# A nanobody against an ArsR family transcriptional regulator

The site on this ArsR family transcriptional regulator, from the TACK group, posed a mixed chemical problem. Its helices presented aliphatic side chains and a tryptophan among hydroxyl groups and an arginine, while nearby strands carried more aromatic rings. A binder had to cover the nonpolar surface while accommodating the polar groups within it.

Target sequence: MSSKKSTLKLFKEKIKPKVSEELLKMTREQASMRSKITKALASGPKTIPEIAREIGVDISIVTWYVLTFVRYDVFEPVEQTEDGYWKYRVVGRR

Starting nanobody: EVQLVESGGGLVQAGGSLRLSCVASGITLSESKLAWYRQPPGNERDWVATIYKRHKVYADSVKGRFTVSRDNAKNTLYLQMNSLEPEDTATYYCWDGFSNIWGQGTLVTVSS

Computed backbone of the complex, before any changes:
């Protein structure tokens, strides 16, 4: 019954009438990064270094986005590797 | 009111070890995304490591040599640096990703 609005949707709803093109570009970049990471996770759970290598994005940037999206329940940790890195998956996917 | 204070920097010989501390006030570290950055002389700040809850991620250049950790009772973030190289010479900053607050930095100099 209850649904949670995504953080991106709530952000857009709060910044309506005077949103600059720079802020709109930043929102599109956030959505693009979520899509790239989601695609990398389609084949199963992966660690942040694995995701970074697969999508060709600097690991610090991927770290920021994955952990931010974990905070907003877009991604979730599922198991920890022997190296101590967590594998992540998209919330609600098996 | 949020404040981060780094300490533990100093002069160390290559191959040595050093532990940096970052004491926080005004935030609860267990709820925050925290990172270490470093700024080598004459260069931009480079990311070193991030910790969020039990998630830890490292830059390739420090993986296996550096360990980030947190003591929630002391509200303190740590960076254990082992097998130090001259290229690790930098001012080290802690950063809270949710408030976007930086510490003042602590200088680490690694001599050969």
């Amino acid at each position: 019954m209850s649904s949670k609005k995504s953080t991106l949707k709530l952000f857009k709803e709060k910044i309506k009438p005077k949103v600059s093109e720079e802020l709109l570009k930043m929102t599109r970049e956030q959505a693009s990064m979520r899509s790239k990471i989601t695609k990398a996770l389609a084949s199963g759970p992966k660690t942040i270094p694995e995701i970074a290598r697969e999508i060709g994005v600097d690991i610090s940037i991927v770290t920021w986005y994955v952990l931010t999206f974990v905070r907003y329940d877009v991604f979730e940790p599922v198991e920890q590797t022997e190296d101590g890195y967590w594998k992540y998956r998209v919330v609600g996917r098996r | 009111e949020v404040q981060l204070v780094e300490s533990g920097g100093g002069l160390v010989q290559a191959g040595g070890s050093l532990r940096l501390s970052c004491v926080a006030s005004g935030i609860t570290l267990s709820e925050s995304k925290l990172a270490w950055y470093r700024q080598p002389p004459g260069n931009e700040r480079d990311w070193v490591a991030t910790i969020y809850k039990r998630h830890k991620v490292y830059a390739d250049s420090v993986k296996g040599r550096f360990t980030v950790s947190r003591d929630n009772a002391k509200n303190t973030l740590y960076l254990q640096m082992n097998s130090l190289e001259p290229e690790d010479t930098a001012t080290y900053y802690c950063w809270d990703g949710f408030s976007n607050i930086w510490g003042q930095g602590t200088l680490v100099t690694v001599s050969s």

All structures and outcomes here are a model's predictions, plausible but unverified by experiment. Numbering is sequential along each chain and follows no antibody scheme.

Initially, the binder's CDR2 reached both the helices and the strands, and CDR1 and CDR3 met at target Trp64. From the framework, Trp47 lay against target Ile59, Ser60 and Thr63, and Lys63 against target Tyr85. Each variant was made from the running best and compared with it.

## CDR3 beside the target's arginine

The edit F98G was predicted to bind more tightly and was carried forward. Binder Phe98 had rested against target Arg71, whereas glycine made no lasting contact. Elsewhere, binder Val57 gained contact with target Tyr85, and binder Lys33 lost its hydrogen bond to the backbone of target Trp64. Removing the ring may have let the binder settle differently, though the contacts alone did not explain the gain.

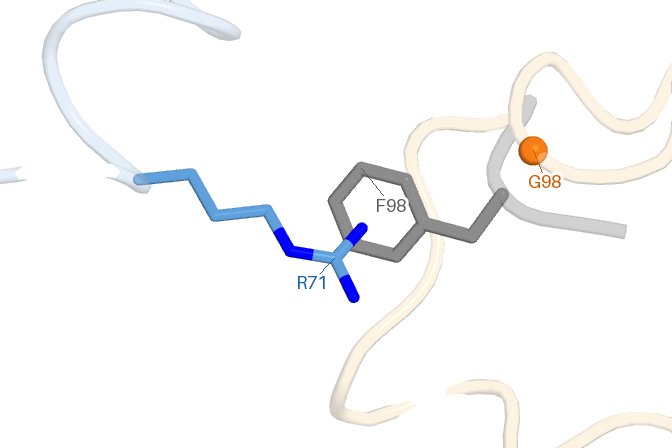
F98G beside target Arg71, with the old side chain in gray, the new in orange and target residues in blue. These views use one predicted model apiece and draw its polar contacts as dashes; some don't hold up in repeat predictions, and the text doesn't count them.

## CDR1 and CDR2 along the helices and strands

With K56V in CDR2, binding was predicted to be much weaker. Binder Lys56 had only grazed target Tyr85, yet the variant could not be placed reliably on the target. A short, beta-branched side chain may have suited this stretch of CDR2 poorly.

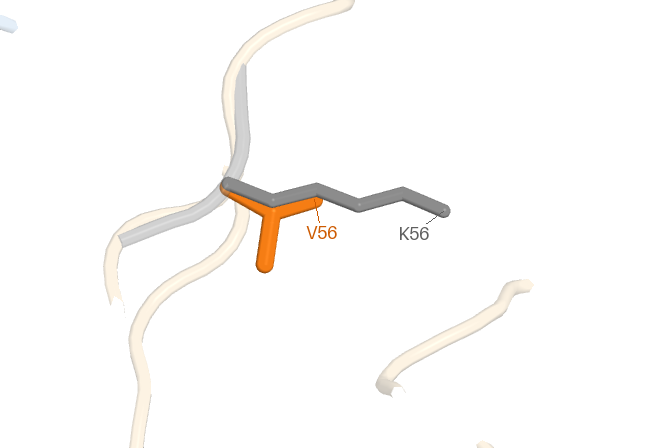
K56V, with the variant laid onto the earlier design's pose and no target residue close enough to draw.

E31V, in CDR1, was predicted to be severely damaging. Binder Glu31 had hydrogen-bonded to target Arg71 through its backbone, and the valine variant had no dependable binding mode. Valine retains those backbone atoms, so the cause may have been an altered loop shape or the loss of negative charge near the arginine.

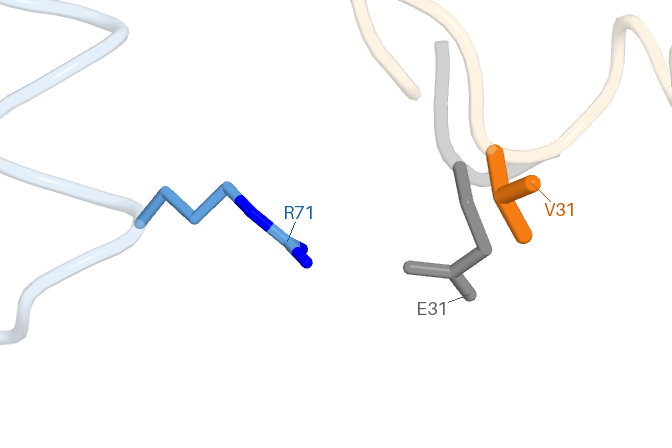
E31V with target Arg71.

The CDR2 edit R54Q was predicted to be advantageous and joined the running best. Binder Arg54 had lain against target Trp86, which glutamine only brushed. Extra contact therefore did not account for the gain; a smaller, neutral side chain may simply have been easier to accommodate.

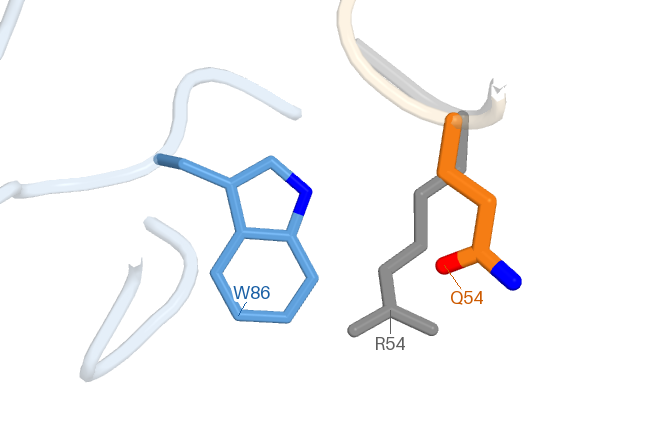
R54Q beside target Trp86, with the old binder laid onto the new pose.

At the same position, Q54W was predicted to bind far more weakly, so glutamine stayed. Tryptophan restored fuller contact with target Trp86, and binder Trp47 gained contact with target Thr63. Taken with the arginine result, this suggested that bulk here carried a cost that touching the target's ring did not repay.

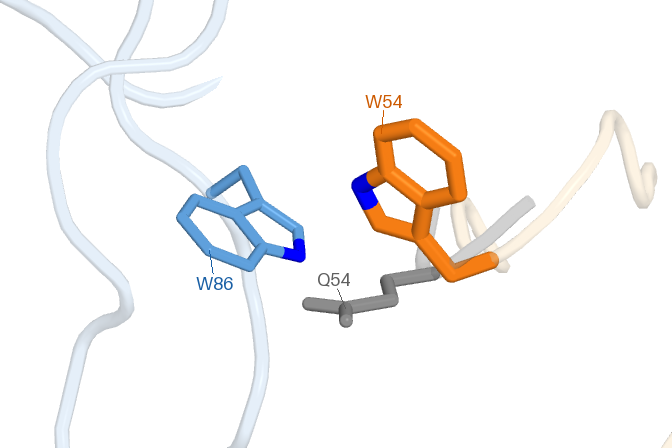
Q54W with target Trp86.

Y58P, further along CDR2, was predicted to be highly damaging. Proline kept the backbone hydrogen bond that binder Tyr58 had made to target Tyr85 and also pressed against that residue. Binder Trp47 gained contact with target Thr63, but binder Val57 lost target Ile59. Losing the aromatic ring, perhaps compounded by proline's rigidity, may have shifted this segment.

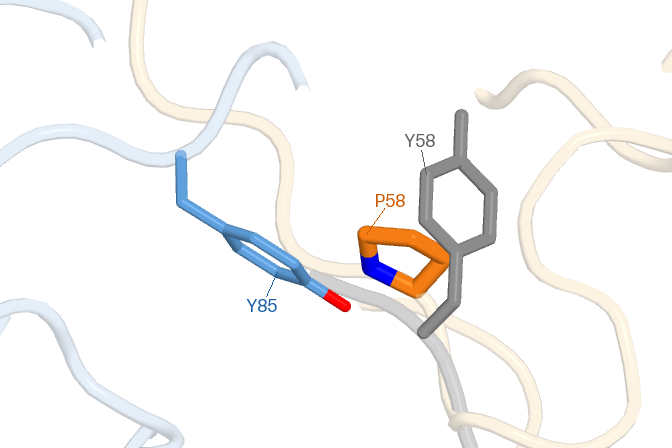
Y58P with target Tyr85.

Much weaker binding was predicted for T50I, also in CDR2. Binder Thr50 had sat against target Thr63, and with isoleucine no convincing complex emerged. Isoleucine is larger and lacks the hydroxyl, so crowding against the helix was one plausible cause.

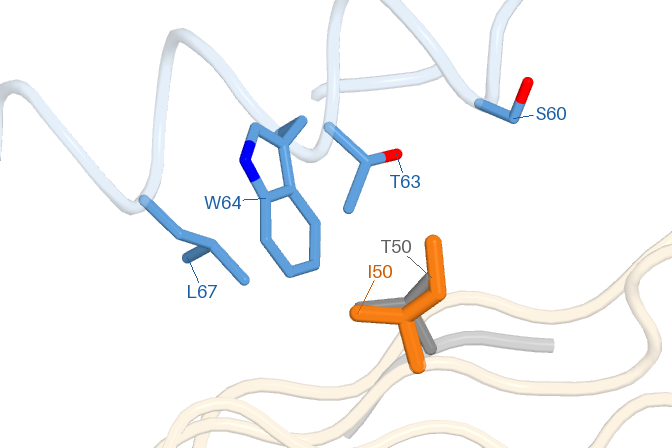
T50I among target Ser60, Thr63, Trp64 and Leu67.

The Y58L variant was predicted to bind much more weakly. Like tyrosine and proline, leucine kept the backbone hydrogen bond to target Tyr85, so the contacts left the loss unexplained. Both replacements removed the tyrosine ring, which may have supported the binder's own structure.

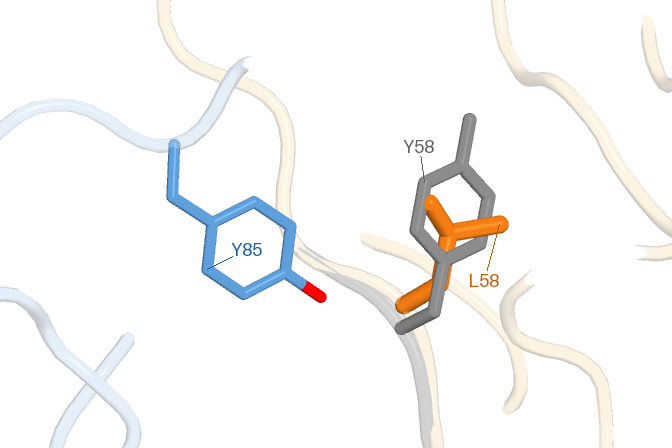
Y58L with target Tyr85.

Y52D, in CDR2, was predicted to be strongly damaging. Binder Tyr52 had covered target Leu67 and Arg71, and the aspartate variant found no reliable placement. Although a carboxylate can pair with arginine, it probably could not replace a broad ring over the nonpolar leucine.

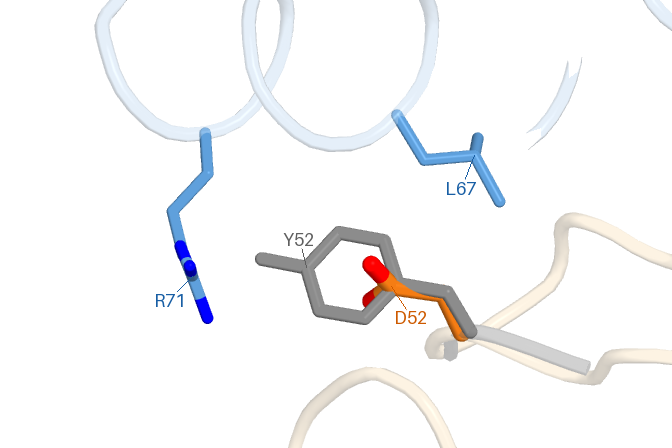
Y52D with target Leu67 and Arg71.

## CDR3 at the helical tryptophan

For G97H, the prediction was far weaker binding. Binder Gly97 had made only glancing contact with target Trp64, and histidine left the binding mode uncertain. The position may have lacked room for a ring, or required a backbone conformation that glycine adopts more easily.

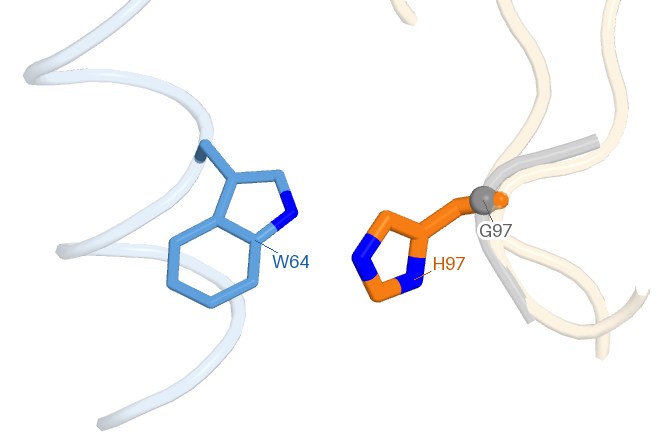
G97H with target Trp64.

## CDR2 against the aromatic strands

K56A was predicted to be very damaging. Binder Lys56 had been at the edge of target Tyr85, and with alanine the complex could not be modelled with confidence. Since alanine is unbranched, branching could not explain both this result and that of valine. Shortening the side chain was a likelier common cause.

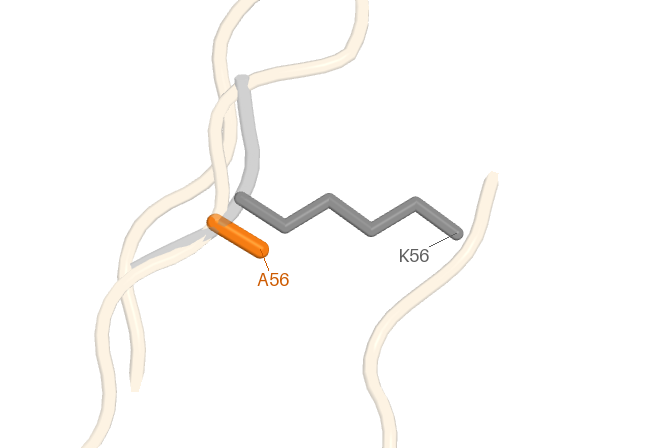
K56A, with no target residue close enough to draw.

K56F was predicted to be tolerated, with about the same binding, and the running best kept lysine. Phenylalanine turned the light touch on target Tyr85 into contact with both Gly84 and Tyr85, and binder Gln54 gained a backbone hydrogen bond to target Trp86. Positive charge thus appeared dispensable, provided the side chain was large enough.

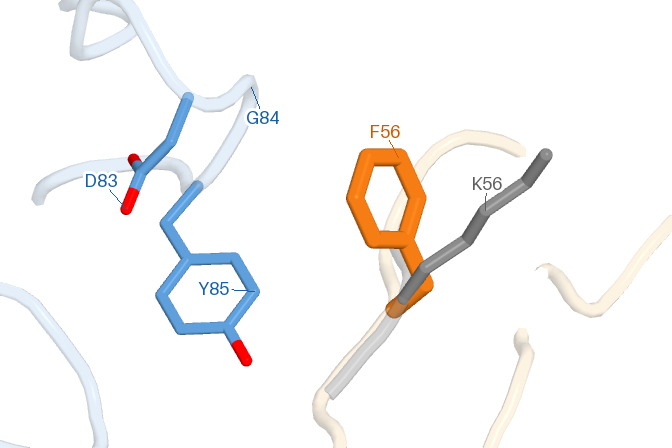
K56F with target Asp83, Gly84 and Tyr85.

The H55R variant was predicted to bind far more weakly. Binder His55 had nestled among target Leu67, Pro77, Trp86 and Tyr88, with a hydrogen bond to Tyr88. Arginine gave no trustworthy arrangement, probably because a long, charged side chain fitted this largely nonpolar pocket badly.

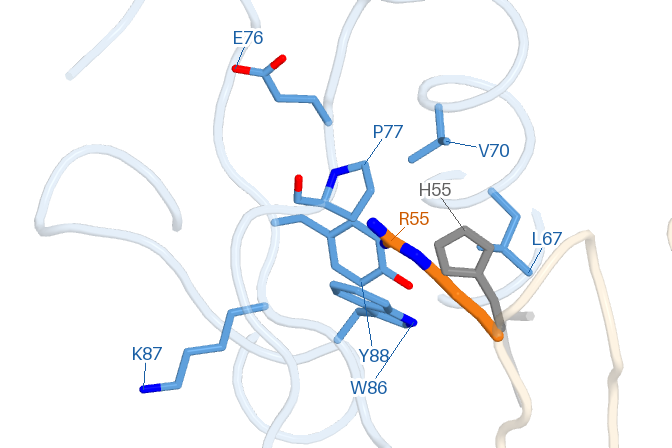
H55R laid onto the earlier design's pose, with target Leu67, Val70, Glu76, Pro77, Trp86, Lys87 and Tyr88.

H55M was predicted to be damaging, though less so than arginine, and histidine stayed. Methionine kept the same pocket neighbors and also reached target Val70, but it lost the hydrogen bond to target Tyr88. Nonpolar filling apparently replaced only part of what the compact, hydrogen-bonding ring provided.

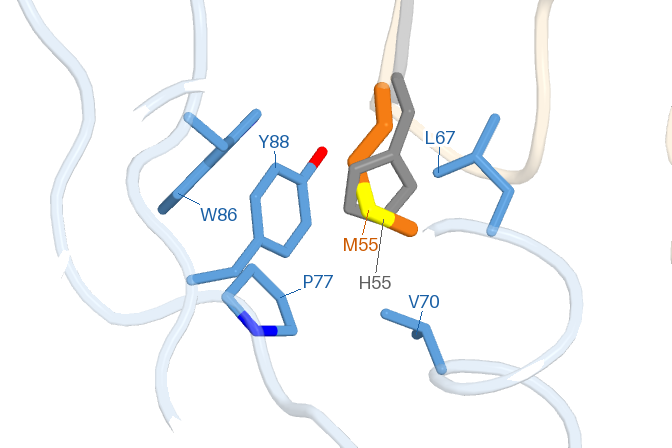
H55M with target Leu67, Val70, Pro77, Trp86 and Tyr88.

## The loops around the helical face

K33M, in CDR1, was predicted to bind more tightly and entered the running best. Binder Lys33 had lain across target Trp64 and Leu67 while hydrogen-bonding to target Thr68. Methionine kept the nonpolar contacts and gave up the bond. Partly burying a charge is costly, so a neutral chain of similar reach likely suited this patch better.

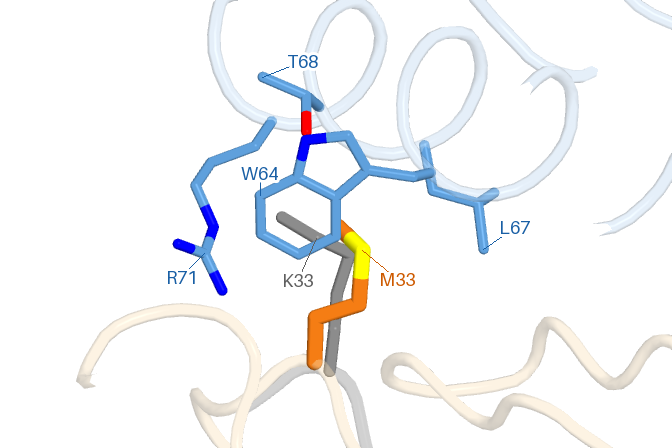
K33M with target Trp64, Leu67, Thr68 and Arg71.

The CDR3 edit N100K was predicted to leave binding essentially unchanged and was not kept. Neither asparagine nor lysine held a lasting contact with the target, consistent with a position outside the interface.

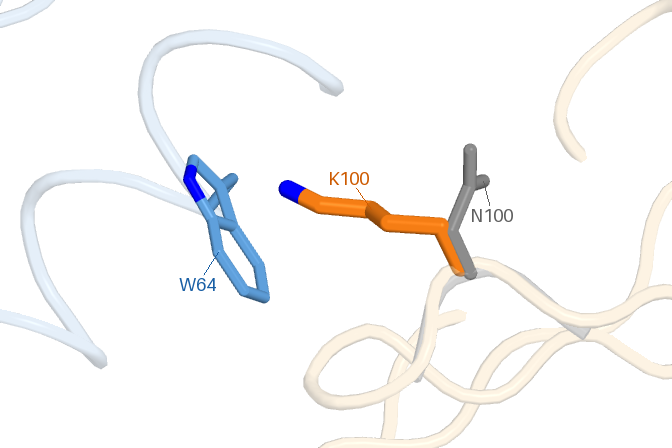
N100K with target Trp64.

L29V, in CDR1, was predicted to be tolerated without benefit, so leucine remained. Neither side chain engaged the target consistently, and the loop apparently accepted the smaller aliphatic group.

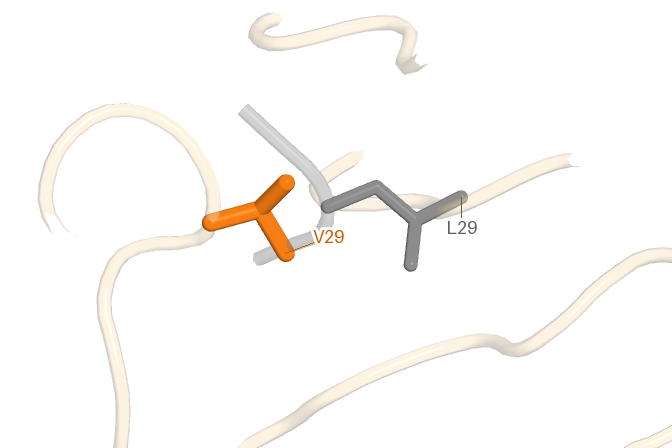
L29V, with no target residue close enough to draw.

Y52F, in CDR2, was predicted to bind about as tightly as the running best, which kept tyrosine. Phenylalanine covered target Leu67 and Arg71 just as tyrosine had. Alongside the aspartate result, this implied that the ring mattered and its hydroxyl added little.

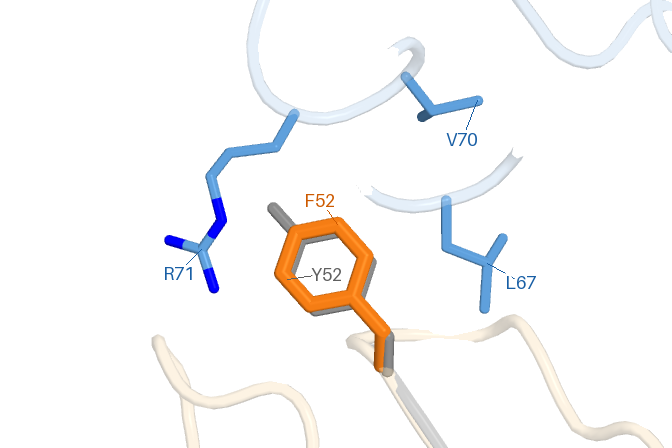
Y52F with target Leu67, Val70 and Arg71.

## The whole interface

The best design overall carried F98G, R54Q and K33M. It was predicted to bind far more tightly than the starting nanobody, and its interface was modelled with confidence.

Final sequence: EVQLVESGGGLVQAGGSLRLSCVASGITLSESMLAWYRQPPGNERDWVATIYKQHKVYADSVKGRFTVSRDNAKNTLYLQMNSLEPEDTATYYCWDGGSNIWGQGTLVTVSS

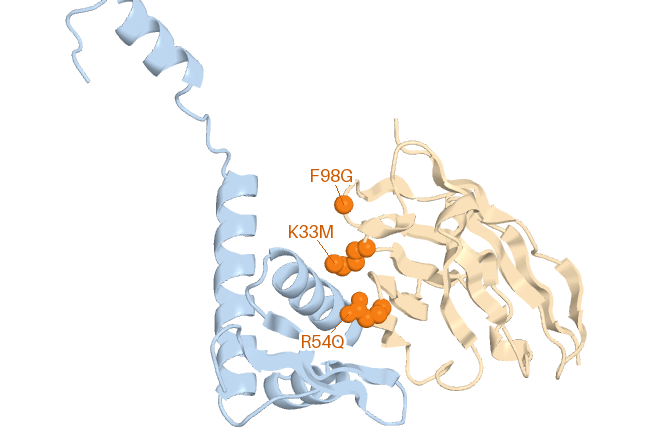
The final complex, with the target in pale blue, the binder in pale orange and the side chains that differ from the start as orange spheres.

On the helical face, the predictions favored largely nonpolar cover from the binder: Met33 over target Trp64 and Leu67, an aromatic ring at position 52 over target Leu67 and Arg71, and the small Thr50 against target Thr63. At the strands, they favored binder His55, which both filled the pocket and hydrogen-bonded to target Tyr88. Binder Trp47, Val57, Lys63 and Trp95 also carried contacts but were never varied.

Around this core, the predictions favored a binder with glutamine at 54, a sizeable side chain such as lysine or phenylalanine at 56, and glycine at 97 and 98. They also favored keeping binder Glu31 and Tyr58, even though both bonded to the target through their backbones. The changes they disfavored were added bulk at binder positions 50, 54 and 97, short side chains at 56, and charged ones at 33, 52 and 55.